Q: The target is a YciI family protein from Kitasatospora.

Target sequence: MFILTLTYLADLADLAEIDAVLPAHRDYLERHYRTGRFLLSGRRVPRTGGVILALGDDPEEIRAITATDPFVVAGLARYDIVQATPTAVSATLADALGAAGVHDVASMPVDSAAADGVPAGN

Starting binder: SKFAKELEELYEKFIEAYDNFSEEKADKLSEREKKIYNIFVTALETLFDLVEEMIEKGFSATIIELTLEEIESQIRYFERFLAMLN

Co-folded model of the target and the binder:
């Protein structure tokens, strides 16, 4: 699996350039969600870019995918890529992770109220 | 390669959009509009180079197909941007 950290380039002060590319970036994310490649994505806090959790075991393939990010091809951002072998996952996500083809991962127990994914007070 | 026809069709669409935008209109763009215009042109040129390299290196059909979809989408965004410039 990969953790993909997108960072806006430091000379990016103009929100208009980011806003012009943002729809294309959302479409890029949607395409890789559709194939099951991307599992989770988020906007960084503070807003310096984004983060993506991606499947795969080929760093060259992931580098090719991230090179096509509309922010990257526009020269507005760069990626830092960390590869990791998953070893443990919350029991609340274990079935979903297995369905995504990630195996040999320890399912870590969650307290009964939290394991239902529902706040206490049902 | 099996992608050559689609790649050629997409390249023709990009060139048509680029050529239909007159040099006279390009000279009258605001500095903000010039930056956005250059972002679209640079992005599309880069994507065409990337997909050609992916085909040459024998990348998976899935990755190549998604990159062609991105090129098509970026052409549509470029065309919309150009249409908003009077």
């Amino acid at each position: 699996m990969f953790i993909l950290t997108l960072t806006y380039l430091a000379d990016l002060a103009d929100l208009a350039e980011i806003d012009a590319v943002l729809p294309a970036h959302r479409d890029y994310l949607e395409r890789h969600y559709r194939t099951g490649r991307f599992l989770l994505s988020g906007r960084r806090v503070p807003r310096t870019g984004g983060v993506i959790l991606a499947l795969g075991d080929d760093p060259e393939e992931i580098r090719a995918i991230t090179a096509t990010d509309p922010f990257v091809v526009a020269g507005l951002a760069r990626y830092d890529i960390v590869q990791a072998t998953p070893t443990a996952v919350s029991a609340t996500l274990a079935d979903a992770l297995g369905a995504a083809g990630v195996h040999d991962v320890a399912s870590m127990p969650v307290d009964s109220a939290a394991a239902d994914g529902v706040p206490a007070g049902n | 390669s099996k992608f050559a026809k689609e790649l050629e069709e997409l390249y023709e669409k990009f060139i048509e959009a680029y050529d239909n935008f007159s040099e006279e209109k390009a000279d009258k763009l605001s500095e903000r509009e010039k930056k956005i215009y250059n972002i679209f042109v640079t992005a599309l040129e880069t994507l065409f180079d990337l997909v050609e390299e992916m085909i040459e290196k024998g990348f998976s059909a899935t990755i190549i197909e998604l990159t062609l979809e991105e090129i098509e989408s970026q052409i549509r965004y470029f065309e919309r941007f150009l249409a908003m410039l009077n």

A: Every structure and outcome here is a computed prediction, not an experimental measurement.

Q: What happens with I36L and A43L in the binder's third helix?

A: Ile36 rests on the target's Ala20, and Ala43 on its Val73. Predicted affinity falls sharply. Leu36 only grazes Ala20, while Leu43 meets target Pro70 and Val73, and binder Leu47 loses Val73. A bulkier residue 43 may wedge the surfaces apart, though this mutant cannot separate the two replacements.

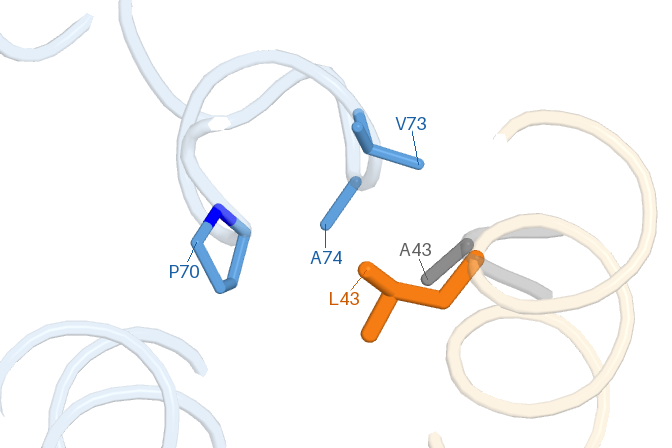
A43L, with the old side chain in gray, the new one in orange, and target Pro70, Val73 and Ala74 in blue. Here and below, any dashes link polar atoms that lie close in one sampled model; a bond that most other predictions lack is treated as absent in the text.

Q: What about E70Y, in the fourth helix?

A: Glu70 forms a salt bridge with target Arg31 and lies against Thr68 and Pro70. The replacement is predicted to be severely damaging. The mutant has no reliable placement on the target, so its contacts are unknown. Losing the charge and adding a large ring are both plausible causes.

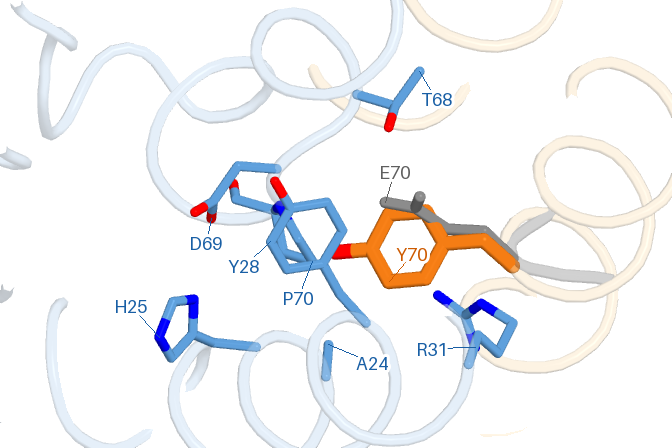
E70Y laid onto the baseline's pose, near target Tyr28, Arg31, Thr68 and Pro70.

Q: And Y77N, further along that helix?

A: Tyr77 covers target Pro23, Ala24 and Asp27, and hydrogen-bonds to Asp27. This change is predicted to weaken binding. Asn77 just brushes Ala24, and binder Ser73 also loses its hydrogen bond to Asp27. Asparagine is probably too short to span the patch that the ring covers.

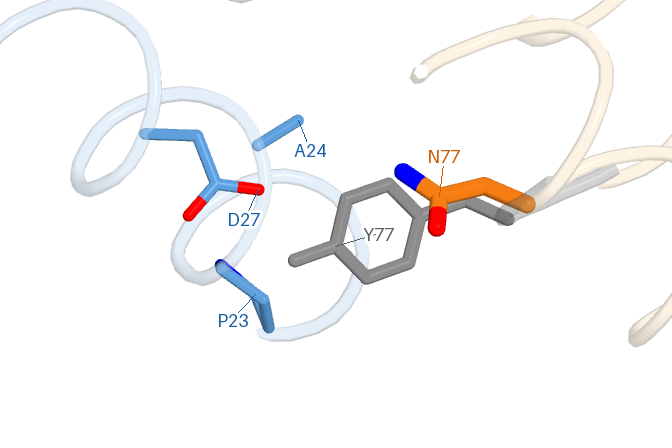
Y77N beside target Pro23, Ala24 and Asp27.

Q: What does A43V do?

A: Ala43 sits against target Val73, and valine there is expected to reduce affinity greatly. Val43 touches both Val73 and Ala74, but more contact need not mean a better fit. The space seems suited to a methyl group, and valine's branching is also less favorable in a helix.

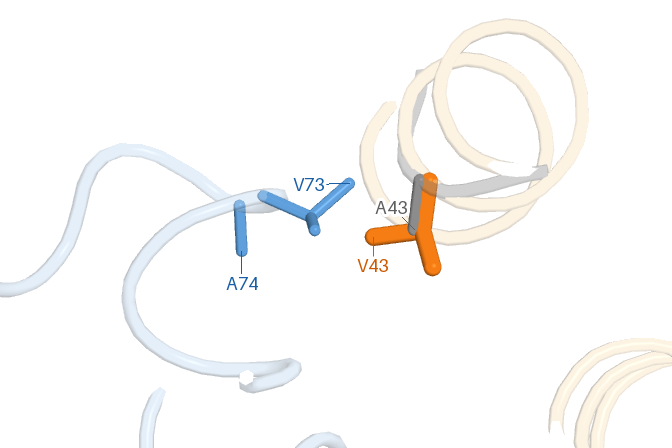
A43V next to target Val73 and Ala74.

Q: How does M54Y fare?

A: Met54, late in the third helix, touches target Ala64. Predicted affinity rises, and this mutant becomes the baseline. Tyr54 keeps that contact and adds a hydrogen bond to Ala64's backbone, which likely helps anchor the helix. Elsewhere, binder Leu66 reaches target Arg31, binder Glu69 forms a salt bridge with it, and binder Thr67 meets target Thr68.

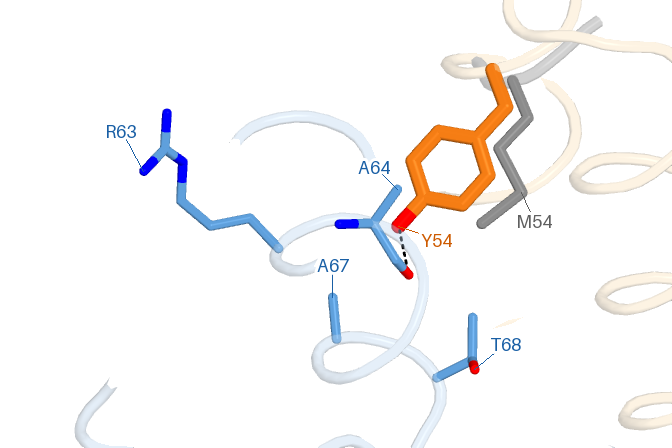
M54Y with target Arg63, Ala64, Ala67 and Thr68.

Q: With Tyr54 in place, what comes of A43V plus E70D?

A: In this baseline, Ala43 touches target Val73 and Ala74, while Glu70 pairs with target Arg31 and touches Pro70. The combination is predicted to destabilize the complex substantially. Val43 keeps both neighbors, and Asp70 keeps the salt bridge but loses Pro70. Binder Ile39 also loses target Leu76. Valine is the natural suspect, given its result alone, but aspartate may contribute.

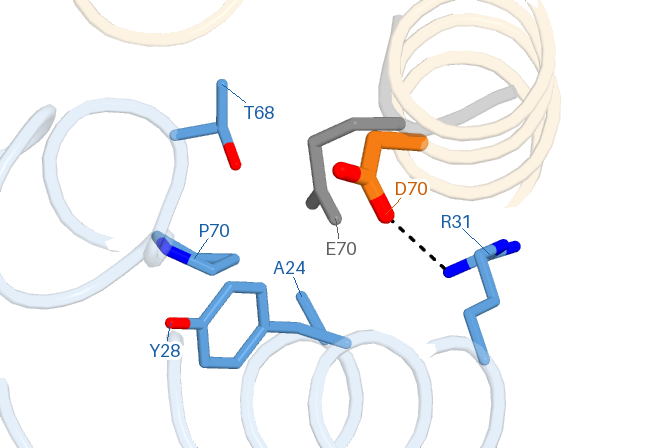
E70D among target Tyr28, Arg31, Thr68 and Pro70.

Q: What about reversing a charge with E52K?

A: Glu52, in the third helix, has no consistent contact with the target. Predicted affinity is essentially unchanged, so the baseline stays. Lys52 finds no partner either, which probably explains why the charge matters so little.

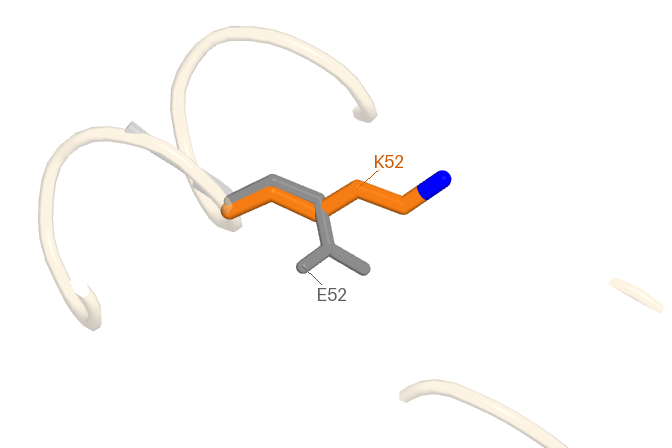
E52K, with no target residue near enough to draw.

Q: And I36V together with A43V?

A: Ile36 contacts target Ala20, and Ala43 contacts target Val73 and Ala74. This mutant is predicted to weaken binding. Both valines keep those partners, but binder Ile39 again loses target Leu76, and binder Glu69 loses its salt bridge to target Arg31. That is consistent with extra bulk at 43 shifting the fit.

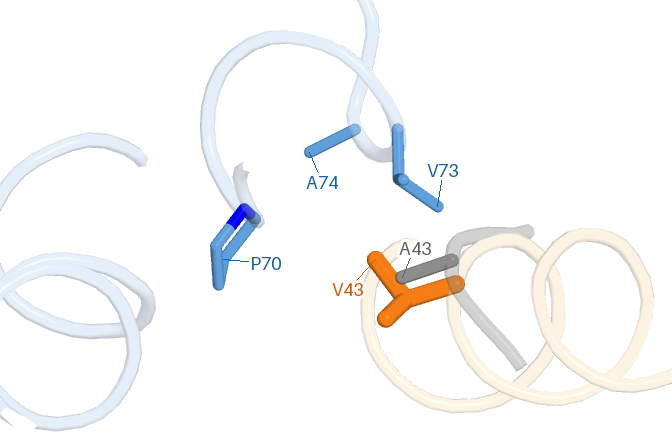
A43V near target Pro70, Val73 and Ala74.

Q: What is the effect of L50F?

A: Leu50, in the third helix, lies across target Ala67 and Thr68. Predicted affinity falls. Phe50 retains only Ala67, and binder Thr67 loses target Thr68 too. Hydrophobicity alone seems insufficient here, as a flat, rigid ring may fit less snugly than leucine.

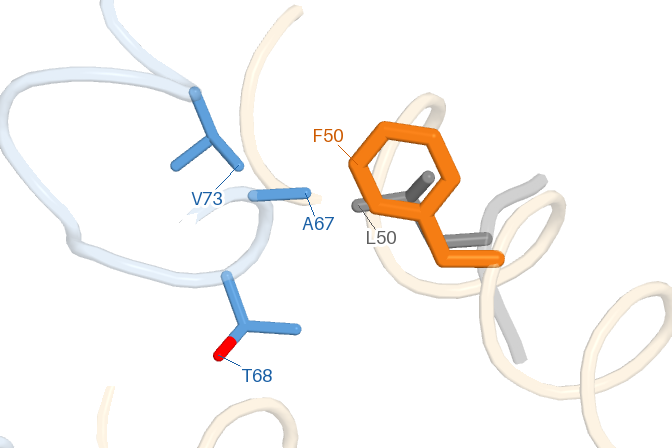
L50F alongside target Ala67, Thr68 and Val73.

Q: How about T42I with Y54D?

A: Thr42, in the third helix, grazes target Val73, while Tyr54 rests on target Ala64 and bonds to its backbone. The pair is predicted to be highly damaging. Ile42 remains marginal, and Asp54 hardly reaches Ala64. Losing the tyrosine's ring and hydrogen bond is the likelier cause, although neither replacement appears alone.

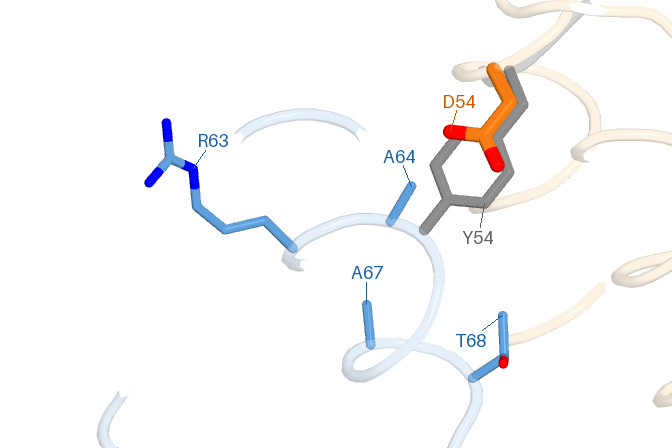
Y54D with target Arg63, Ala64, Ala67 and Thr68.

Q: What does I36V do by itself?

A: Ile36 leans on target Ala20. Shortening it is predicted to be tolerated, with no clear gain, so the baseline keeps isoleucine. Val36 still reaches Ala20, apparently without needing the extra carbon. This points to A43V as the liability in the double valine mutant.

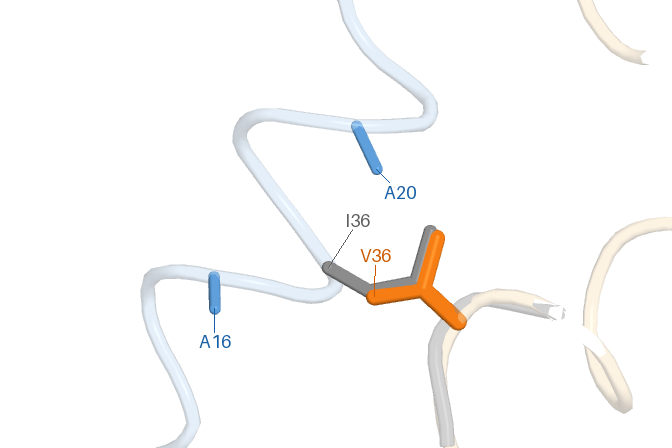
I36V beside target Ala16 and Ala20.

Q: And L50Q combined with S73A?

A: Leu50 contacts target Ala67 and Thr68, while binder Ser73 only skims target Asp27 and Arg31 in this baseline. The mutant is expected to reduce affinity steeply. Gln50 touches Ala67 and hydrogen-bonds to its backbone, but loses Thr68; Ala73 skims the same residues as serine. The new bond may not repay the cost of burying a polar amide, though S73A could share the blame.

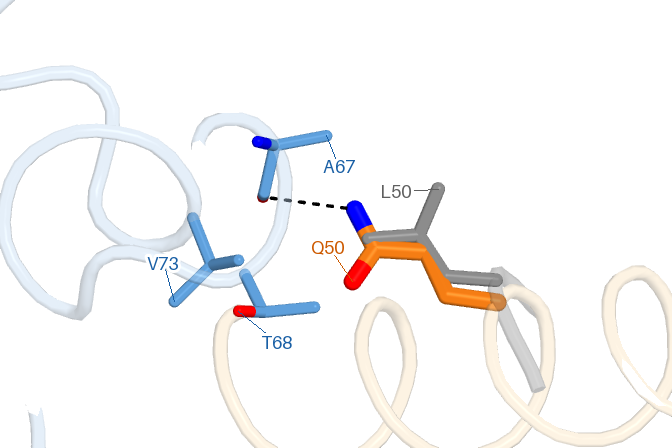
L50Q near target Ala67, Thr68 and Val73.

Q: What happens with L47T and Q74L?

A: Leu47, in the third helix, touches target Thr68 and Val73. Gln74, in the fourth, lightly brushes target Ala24, Pro70 and Val73. Together the replacements are predicted to strengthen binding, and both join Tyr54 in the baseline.

Neither new side chain makes much contact, so their own interactions do not explain the gain. The helices may settle differently: binder Tyr54 and Glu70 now reach target Thr68, and binder Leu66 gains a backbone hydrogen bond to target Arg31, although binder Glu69 loses its salt bridge there. Neither replacement can be credited alone.

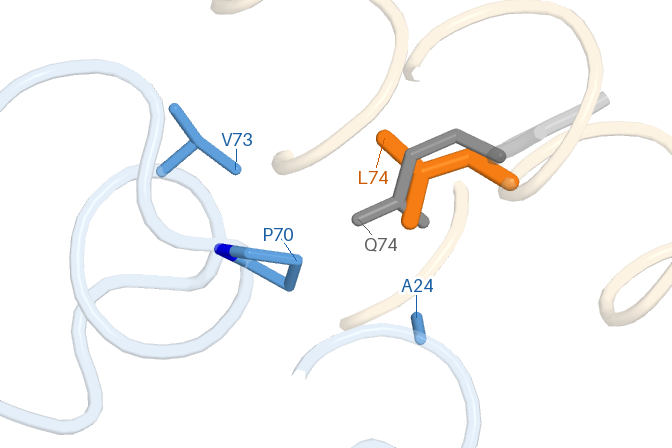
Q74L with target Ala24, Pro70 and Val73.

Q: From that baseline, what about E69F and E70P?

A: Both glutamates touch target Arg31. Glu69 forms a salt bridge with target Arg34, while Glu70 forms one with Arg31 and contacts target Thr68 and Pro70. Predicted affinity falls a long way. Phe69 lies against target Asp27 and Arg31, and the new proline keeps only Thr68. Both salt bridges vanish, and proline probably distorts the fourth helix as well.

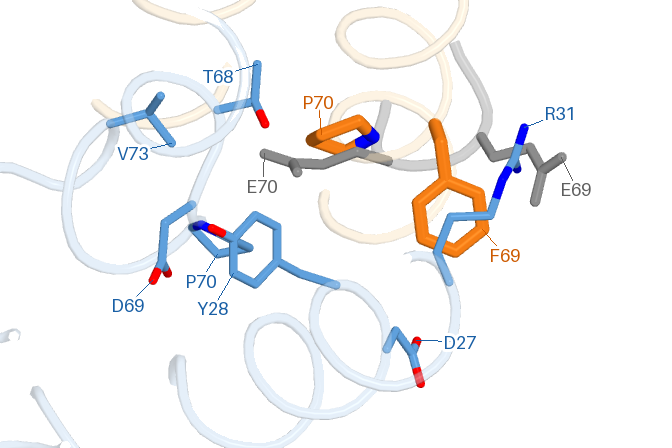
E69F and E70P near target Asp27, Arg31, Thr68 and Pro70.

Q: How do A43L and T67H fare?

A: Ala43 nestles against target Val73 and Ala74, and Thr67, in the fourth helix, against target Thr68. The mutant is predicted to destabilize the complex severely. No dependable bound arrangement emerges, so there are no contacts to interpret. Crowding at 43 would match the earlier mutants, but histidine's share is unknown.

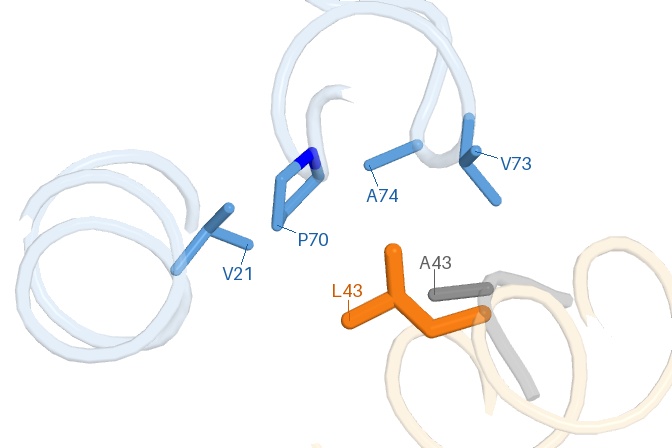
A43L with target Val21, Pro70, Val73 and Ala74.

Q: What about T46N with E70D?

A: Thr46, in the third helix, rests on target Val73, and Glu70 engages target Arg31, Thr68 and Pro70. Predicted affinity holds about level, and the baseline stays. Asn46 keeps Val73 and hydrogen-bonds to its backbone. Asp70 loses Pro70 but preserves the Arg31 salt bridge and hydrogen-bonds to Thr68. A shorter acid seems adequate, unless the two replacements offset each other.

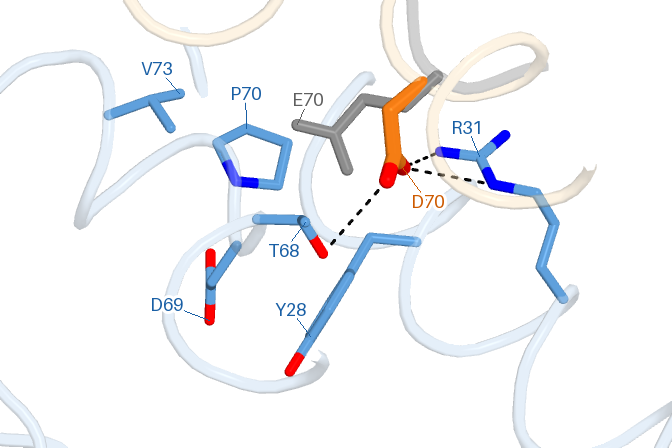
E70D beside target Tyr28, Arg31, Thr68 and Pro70.

Q: And R76K?

A: Arg76, in the fourth helix, forms a salt bridge with target Asp27. The swap is predicted to be neutral and is not carried forward. Lys76 makes the same bridge, suggesting that either positive side chain serves.

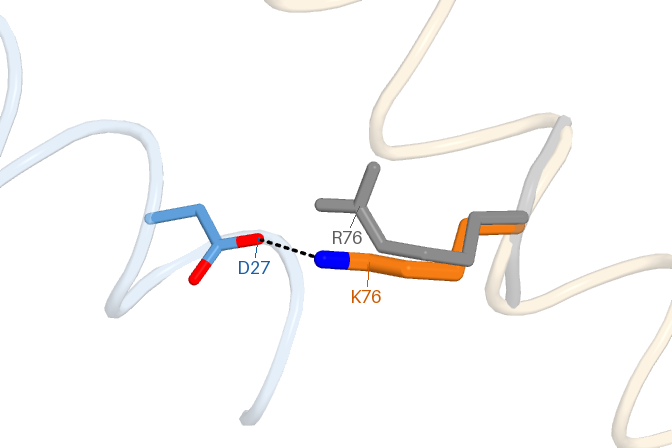
R76K next to target Asp27.

Q: What comes of E6R with E70D?

A: Glu6, in the first helix, has no regular target partner, whereas Glu70 contacts target Arg31, Thr68 and Pro70. The pair is predicted to be tolerated, with little difference, and the baseline stands. Arg6 gains no steady contact, and Asp70 again pairs with Arg31 and bonds to Thr68. This supports the idea that charge matters more than length at position 70.

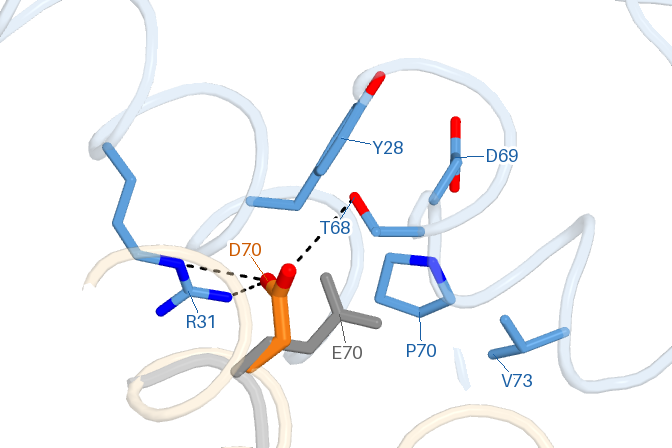
E70D near target Arg31, Thr68, Asp69 and Pro70.

Q: Which design comes out best overall?

A: The one carrying L47T, M54Y and Q74L, which together are expected to enhance affinity greatly over the starting binder.

Its sequence: SKFAKELEELYEKFIEAYDNFSEEKADKLSEREKKIYNIFVTALETTFDLVEEYIEKGFSATIIELTLEEIESLIRYFERFLAMLN

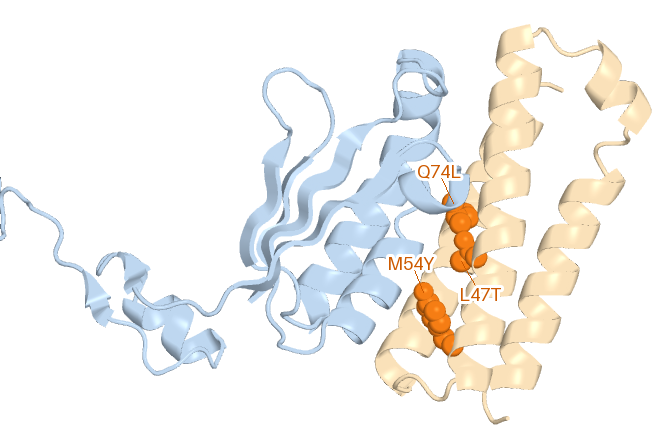
The final complex, with the target in pale blue, the binder in pale orange and the side chains changed from the start as orange spheres.

Q: What does this target want from a binder?

A: The predictions favor a third helix with closely fitted, mostly nonpolar contacts. That means isoleucine or valine at 36 against target Ala20, a small alanine at 43 against target Val73 and Ala74, and leucine at 50 across target Ala67 and Thr68. Tyrosine at 54 adds both packing and a hydrogen bond to the backbone of target Ala64. Binder Thr47 and Leu74 are favored as a pair.

On the fourth helix, they favor complementary charges: an acid at 70 for target Arg31, probably another at 69 for target Arg34, and arginine or lysine at 76 for target Asp27. Tyrosine at 77 covers target Pro23 and Ala24 while bonding to Asp27.

They argue against enlarging position 43, putting phenylalanine at 50, giving up the acid at 70 or shortening Tyr77. Glutamine at 50, aspartate at 54 and proline within the fourth helix also look unfavorable, though each appears only alongside another replacement.